Engineer: The target is an RNA polymerase sigma24 factor from Actinomycetes, possibly just one domain of it: MRELSGLSDVILLGLVADKDEAALREIVERHSPWLLLRLLRKTPDRDLAHEALHDTFVAVWKHPRSFRGDGDLGARLWGIAIRQLASRLRKRAQPIPIAGLDLSMLSPTVRSAEDELLIAVEHGPVGDALRSLSPELRQVMQATVVDGLSTKEAAHLLGIPQGTVKSRARVAKARLREQLMSREAWS

The starting design is a 64-residue minibinder: MSKKDKERRFKRVLLALFAYFELVMAAMSDSDNPIDDEEDLKVMMEFLEFFLEQFYKFFKKLRR

Computed backbone of the complex, before any changes:
Amino acid sequence: MRELSGLSDVILLGLVADKDEAALREIVERHSPWLLLRLLRKTPDRDLAHEALHDTFVAVWKHPRSFRGDGDLGARLWGIAIRQLASRLRKRAQPIPIAGLDLSMLSPTVRSAEDELLIAVEHGPVGDALRSLSPELRQVMQATVVDGLSTKEAAHLLGIPQGTVKSRARVAKARLREQLMSREAWS
Amino acid sequence: MSKKDKERRFKRVLLALFAYFELVMAAMSDSDNPIDDEEDLKVMMEFLEFFLEQFYKFFKKLRR
Repeated sequence: MRELSGLSDVILLGLVADKDEAALREIVERHSPWLLLRLLRKTPDRDLAHEALHDTFVAVWKHPRSFRGDGDLGARLWGIAIRQLASRLRKRAQPIPIAGLDLSMLSPTVRSAEDELLIAVEHGPVGDALRSLSPELRQVMQATVVDGLSTKEAAHLLGIPQGTVKSRARVAKARLREQLMSREAWS
Repeated sequence: MSKKDKERRFKRVLLALFAYFELVMAAMSDSDNPIDDEEDLKVMMEFLEFFLEQFYKFFKKLRR
């Protein structure tokens, strides 16, 4: 029995650089559940989400040293995963909204009570407010609040300075506040 | 198979609801002063009422 679960991502990456397959498996077990959940929020196509996820960990296995150094491994994994998903979606020529569920992607024949609840919430006042933001502001709110990334992680993911993430987040929050304070938001 | 997919979908719904709650919290509060303005509290209460209404509709569908 190996006690790899207590080791940091940095130590695990070092073991992967030495071709330790158990260390890769630990990284996969640690990061797959949250990465998959986030990918499935971007597409209902489970095969595409799994393919993007698989390619992400193949990259870790082939080039573990490129994941060492500064930055959070989770943010780098997400950056690769979302780029892999986007690339595969472009080949299908179907746009996927960044912030919300596209109703045209749901199966029209069967819709569970869970799906109806999610749709009602995502197309309610808060979802509408989020969709009213410019793409730049929406991306920052998606990364920092919805996806739970730190300012540093969001900056790395979006390819913008931390100060820009902070300033855009501040502007986005003010816009959301204005929208949510509107008497029309809750009618 | 569909039972495991149903559980996974429910978990996704819970994560989405939590994410939307966090958006409201982020919009209504600043770093130094969380919800202590009557207008901020009103918005939080309206979101809570909206959320509870959707949840009641969900549970009513499960009973029927």

How does it sit?

Analyst: Two binder helices cover a largely hydrophobic surface. The first runs from target L117 past V126 and V146 to R177, while the second lies along L117, V121 and W186. Binder R9, D40 and K61 form salt bridges with target D115, R177 and E116. All structures and binding effects here are computed predictions, not experimental findings.

Engineer: What does the binder replacement A27R do?

Analyst: The modelled interface deteriorates. A27, on the first helix, rests against target L176 and R177, and the mutant has no reliable placement. Arginine may be too large there, and it brings positive charge near R177.

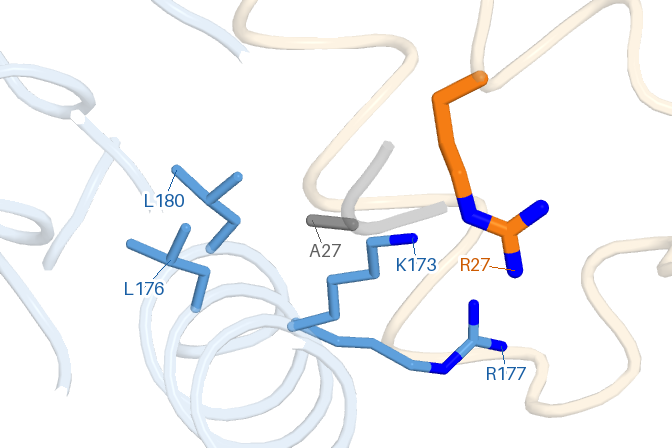
A27R near target L176 and R177, with the old side chain gray, the new one orange and target residues blue. Here and below, any dashes link polar atoms that lie close in one sampled model; the description keeps to bonds found in a majority of the models.

Engineer: And R9Y/A26D?

Analyst: The calculation disfavors the pair. On the first helix, tyrosine cannot keep R9's salt bridge to target D115, and aspartate adds charge where A26 touches target K173. The resulting pose is uncertain, and either replacement could be responsible.

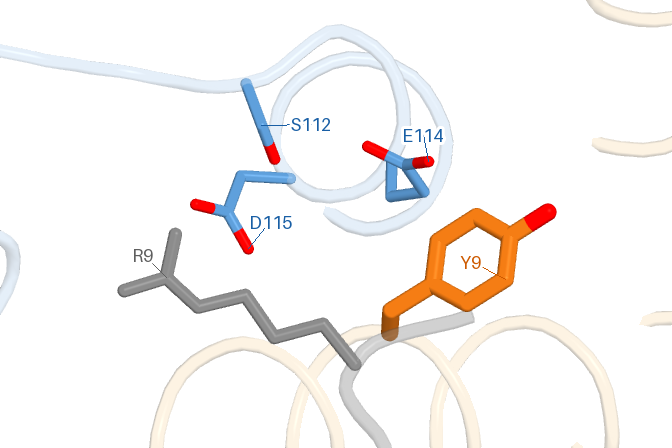
R9Y beside target S112, E114 and D115.

Engineer: What about E46K, on the second helix?

Analyst: Predicted affinity is essentially unchanged. Lysine lies against target W186 just as glutamate does, suggesting that the contact depends little on charge.

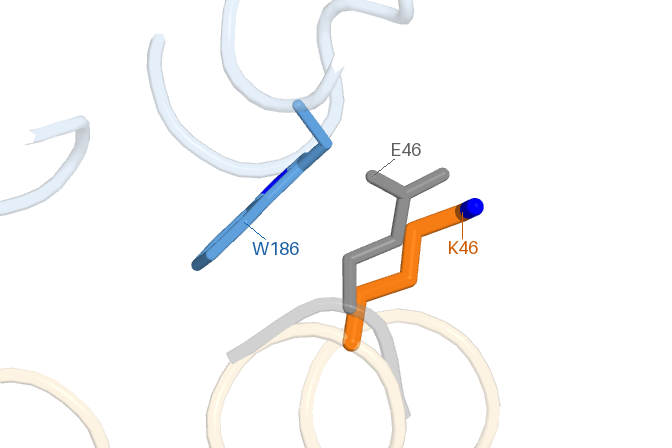
E46K beside target W186.

Engineer: How does E46M/F50L fare?

Analyst: It is expected to reduce affinity. E46 touches target W186, while F50, one turn along, spans V121, P125 and W186. Leucine may cover that patch less well, but this mutant has no dependable pose and cannot separate the two effects.

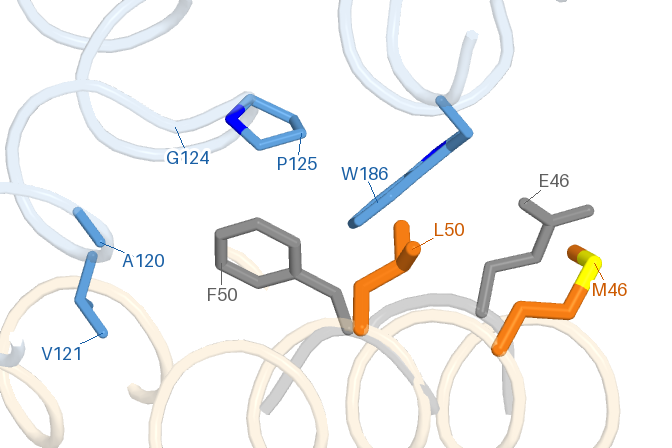
E46M/F50L near target V121, P125 and W186.

Engineer: Back on the first helix, A27L?

Analyst: This is disfavored by the calculation, with no convincing binding arrangement. Leucine ought to suit target L176 chemically, yet it loses to alanine as arginine does. I infer that space beside L176 and R177 is limited.

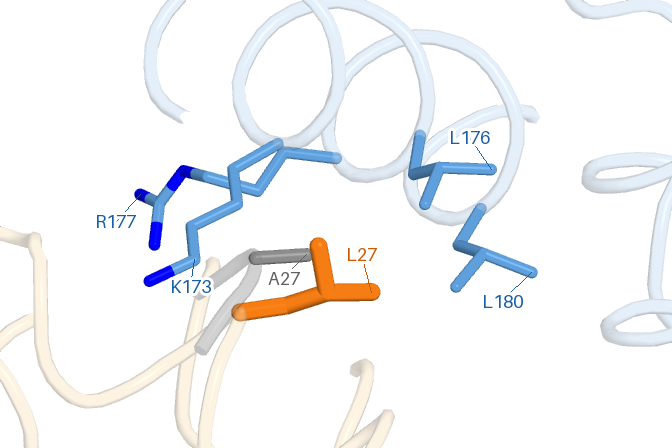
A27L among target K173, L176, R177 and L180.

Engineer: What happens with A19L/F58N?

Analyst: The modelled interface deteriorates. A19 on the first helix meets target V146, and F58 on the second covers A113, E114 and L117. Leucine could crowd the former site, or asparagine could leave the latter exposed. With the docking uncertain, neither can be singled out.

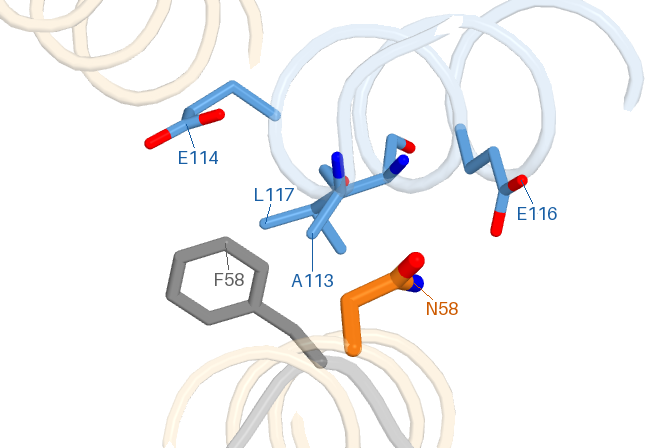
F58N beside target A113, E114 and L117.

Engineer: And E46F?

Analyst: The calculation rates it about level with the running best, still the starting design. A ring could in principle stack on target W186, which glutamate touches, but the mutant's placement is too doubtful to show that.

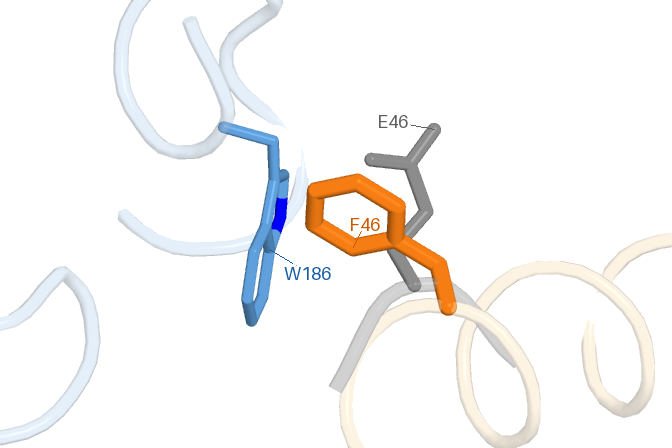
E46F next to target W186.

Engineer: What does Y20N do on the first helix?

Analyst: Little change in affinity is expected. Tyrosine touches target V121, E122, V126 and G127, whereas asparagine keeps only V126. Binder V24 also loses V126, while binder L23 gains target L130. That gain may compensate, though the contacts do not fully explain the tolerance. The replacement is not kept.

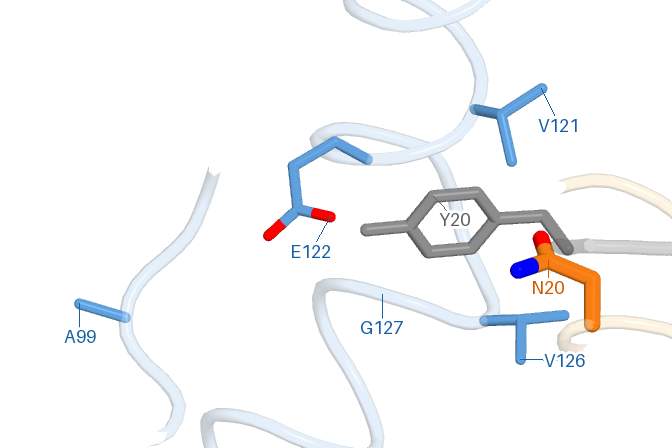
Y20N near target V121, E122, V126 and G127.

Engineer: How about A26R?

Analyst: Expected affinity falls. Alanine sits against target K173, so arginine could introduce both crowding and repulsion. No trustworthy pose emerges to distinguish them.

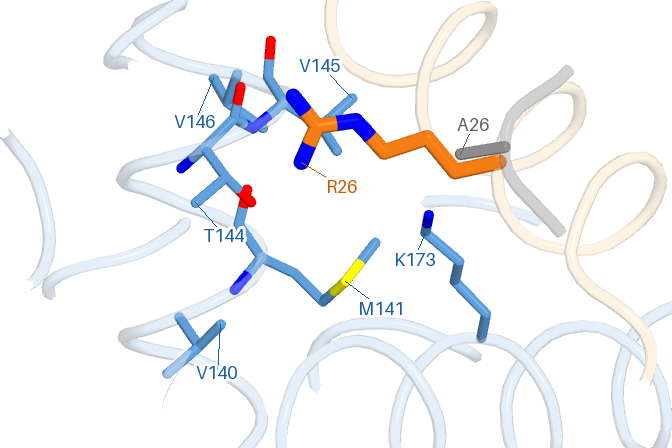
A26R near target M141, V145 and K173.

Engineer: And the opposite charge, A26E?

Analyst: The calculation disfavors it too, again without settling on a pose. Glutamate might pair with target K173, but both charges lose to alanine. That points to size, or the cost of burying a charge, as the likelier problem.

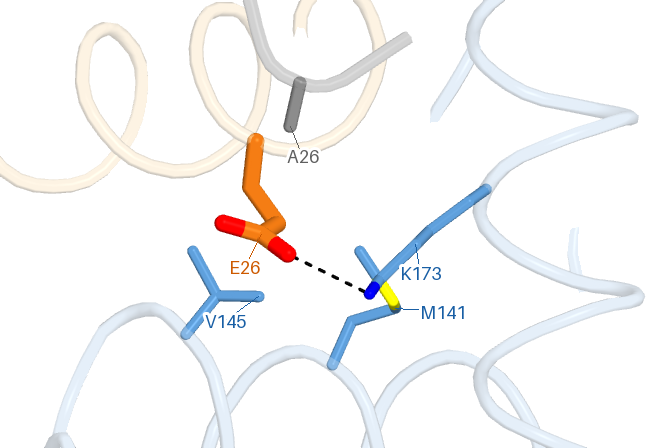
A26E with target M141, V145 and K173.

Engineer: What does F50L do alone?

Analyst: The modelled interface deteriorates, so this replacement could account for the E46M/F50L result. The mutant cannot be placed with confidence. Phenylalanine's broad ring probably bridges target V121, P125 and W186 in a way leucine cannot.

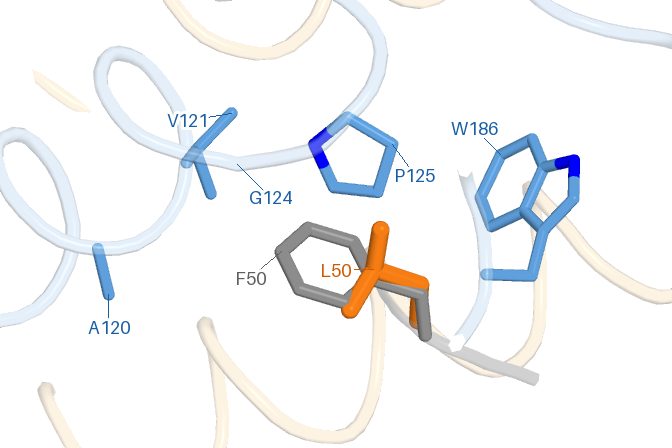
F50L facing target V121, P125 and W186.

Engineer: And M28Q, late in the first helix?

Analyst: It is expected to reduce affinity, and its binding geometry is unresolved. M28 lies against target R177 and L180 and has a backbone hydrogen bond with R177. Glutamine could retain that bond, so the likelier cost is a polar amide in a hydrophobic contact.

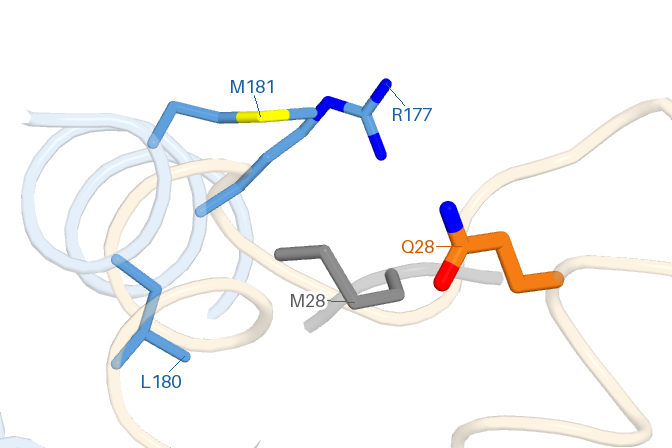
M28Q beside target R177, L180 and M181.

Engineer: What comes of E22K/F47A?

Analyst: The modelled interface improves, and this mutant becomes the running best. On the first helix, E22 only grazes target V145, whereas lysine hydrogen-bonds to the backbone of V146. On the second, F47 touches target V126 and W186, and alanine keeps only W186.

Binder F51 now reaches V126, and binder L23 gains L130. Binder L17 trades V121 for L117, and binder Y20 loses E122. Removing the ring may let the helices settle differently, but the credit cannot be divided between the replacements.

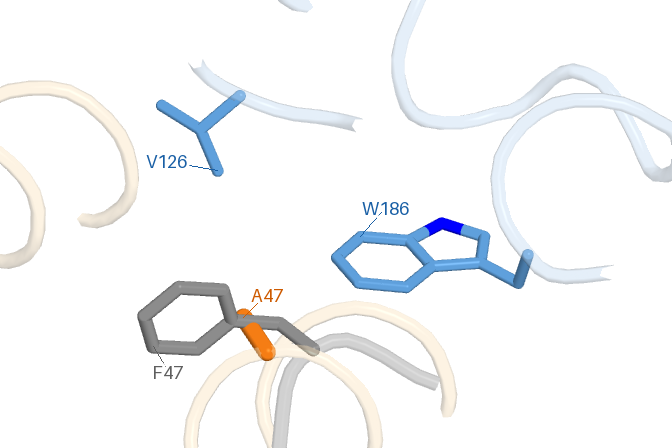
F47A near target V126 and W186.

Engineer: With those carried forward, what about A16Y?

Analyst: It is strongly favored by the calculation and becomes the running best. Alanine, on the first helix, hardly reaches target L118. Tyrosine lies against L117, L118 and V121 and hydrogen-bonds to E122. It appears to fill unused space, with its ring on hydrophobic side chains and its hydroxyl available to a polar partner. Binder K61 adds packing against target E116, while binder V13 and E39 lose contact with E114 and M181, respectively.

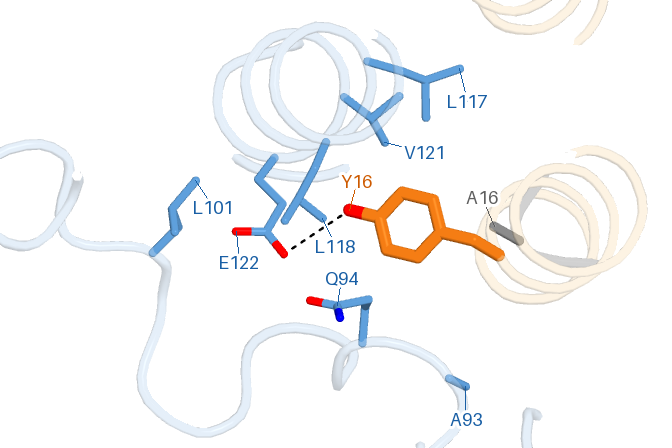
A16Y among target L117, L118, V121 and E122.

Engineer: On that background, V13E?

Analyst: A large drop in affinity is expected. V13 rests on target L117, one turn from binder Y16. The mutant has no credible pose, but a carboxylate would plausibly suit this hydrophobic spot poorly, especially with acidic target E114 nearby.

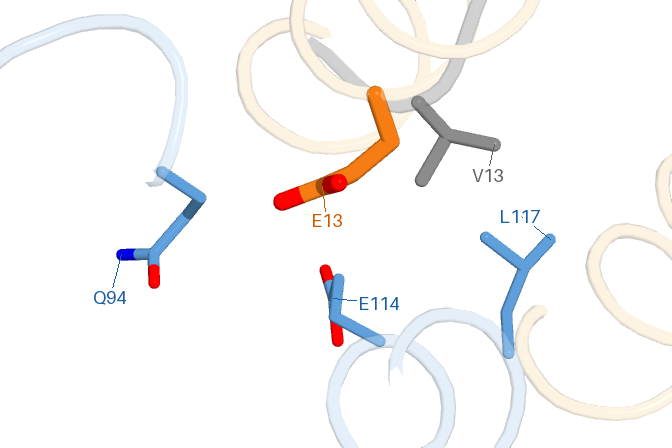
V13E near target E114 and L117.

Engineer: And R12M/F58H?

Analyst: The modelled interface deteriorates sharply. R12, on the first helix, just brushes target Q94, and methionine makes similarly faint contact with W34. Histidine at 58 touches E116 and L117, giving up phenylalanine's contacts with A113 and E114.

Binder Y16 loses L117 and V121, and K61 loses its packing on E116. Binder R9 gains a hydrogen bond to S112, and binder V13 and L17 regain E114 and V121, evidently without compensating. Weaker packing around Y16 may explain the result, but neither replacement is isolated.

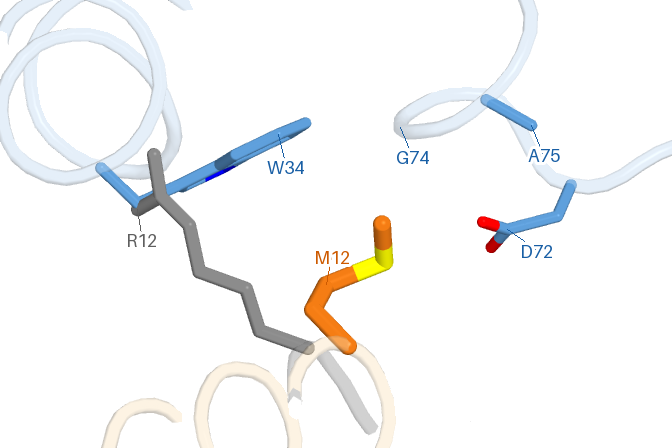
R12M near target W34 and D72.

Engineer: What does R12N do?

Analyst: It is expected to enhance affinity and is kept. In place of arginine's marginal contact with target Q94, asparagine packs against W34, although binder K61 loses its packing on E116. A short, neutral side chain may fit more easily beside the indole ring.

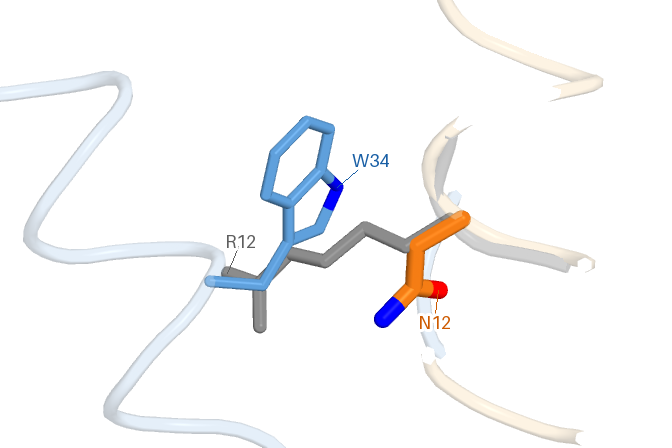
R12N against target W34.

Engineer: Which design is best overall?

Analyst: The calculation favors R12N/A16Y/E22K/F47A, far above the start and with a confidently predicted interface: MSKKDKERRFKNVLLYLFAYFKLVMAAMSDSDNPIDDEEDLKVMMEALEFFLEQFYKFFKKLRR

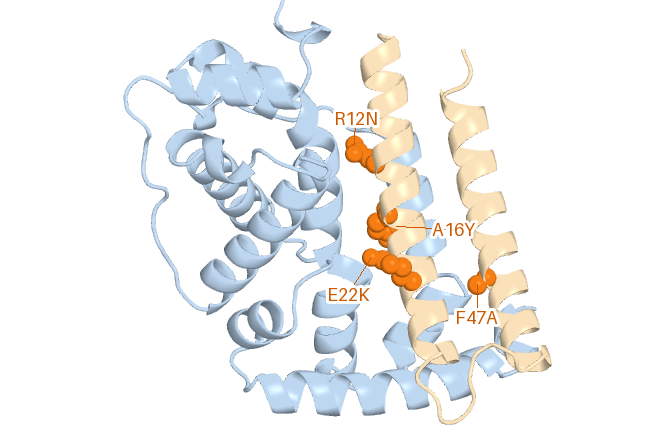
The final complex, with the target pale blue, the binder pale orange and side chains differing from the start as orange spheres.

Engineer: So what does this target want from a binder?

Analyst: The predictions favor continuous hydrophobic coverage. Tyrosine at binder 16 spans target W34, L117, L118 and V121 and hydrogen-bonds to E122, with V13 and N12 alongside on W34. Binder L23 covers the patch around target L130, M141 and V146, and methionine suits 28. Phenylalanine is preferred to leucine at 50 and remains at 58, though 58 is never changed alone. Binder K11, D30, D40 and K61 add salt bridges to target D72, K173, R177 and E116.

K22 and A47 are supported only as a pair, and the lysine's hydrogen bond is not seen in the final model. Positions 20 and 46 tolerate the single replacements tried on the starting design. The predictions favor keeping alanine at 26 and 27, and avoiding larger side chains there, an acid at 13 or a polar amide at 28.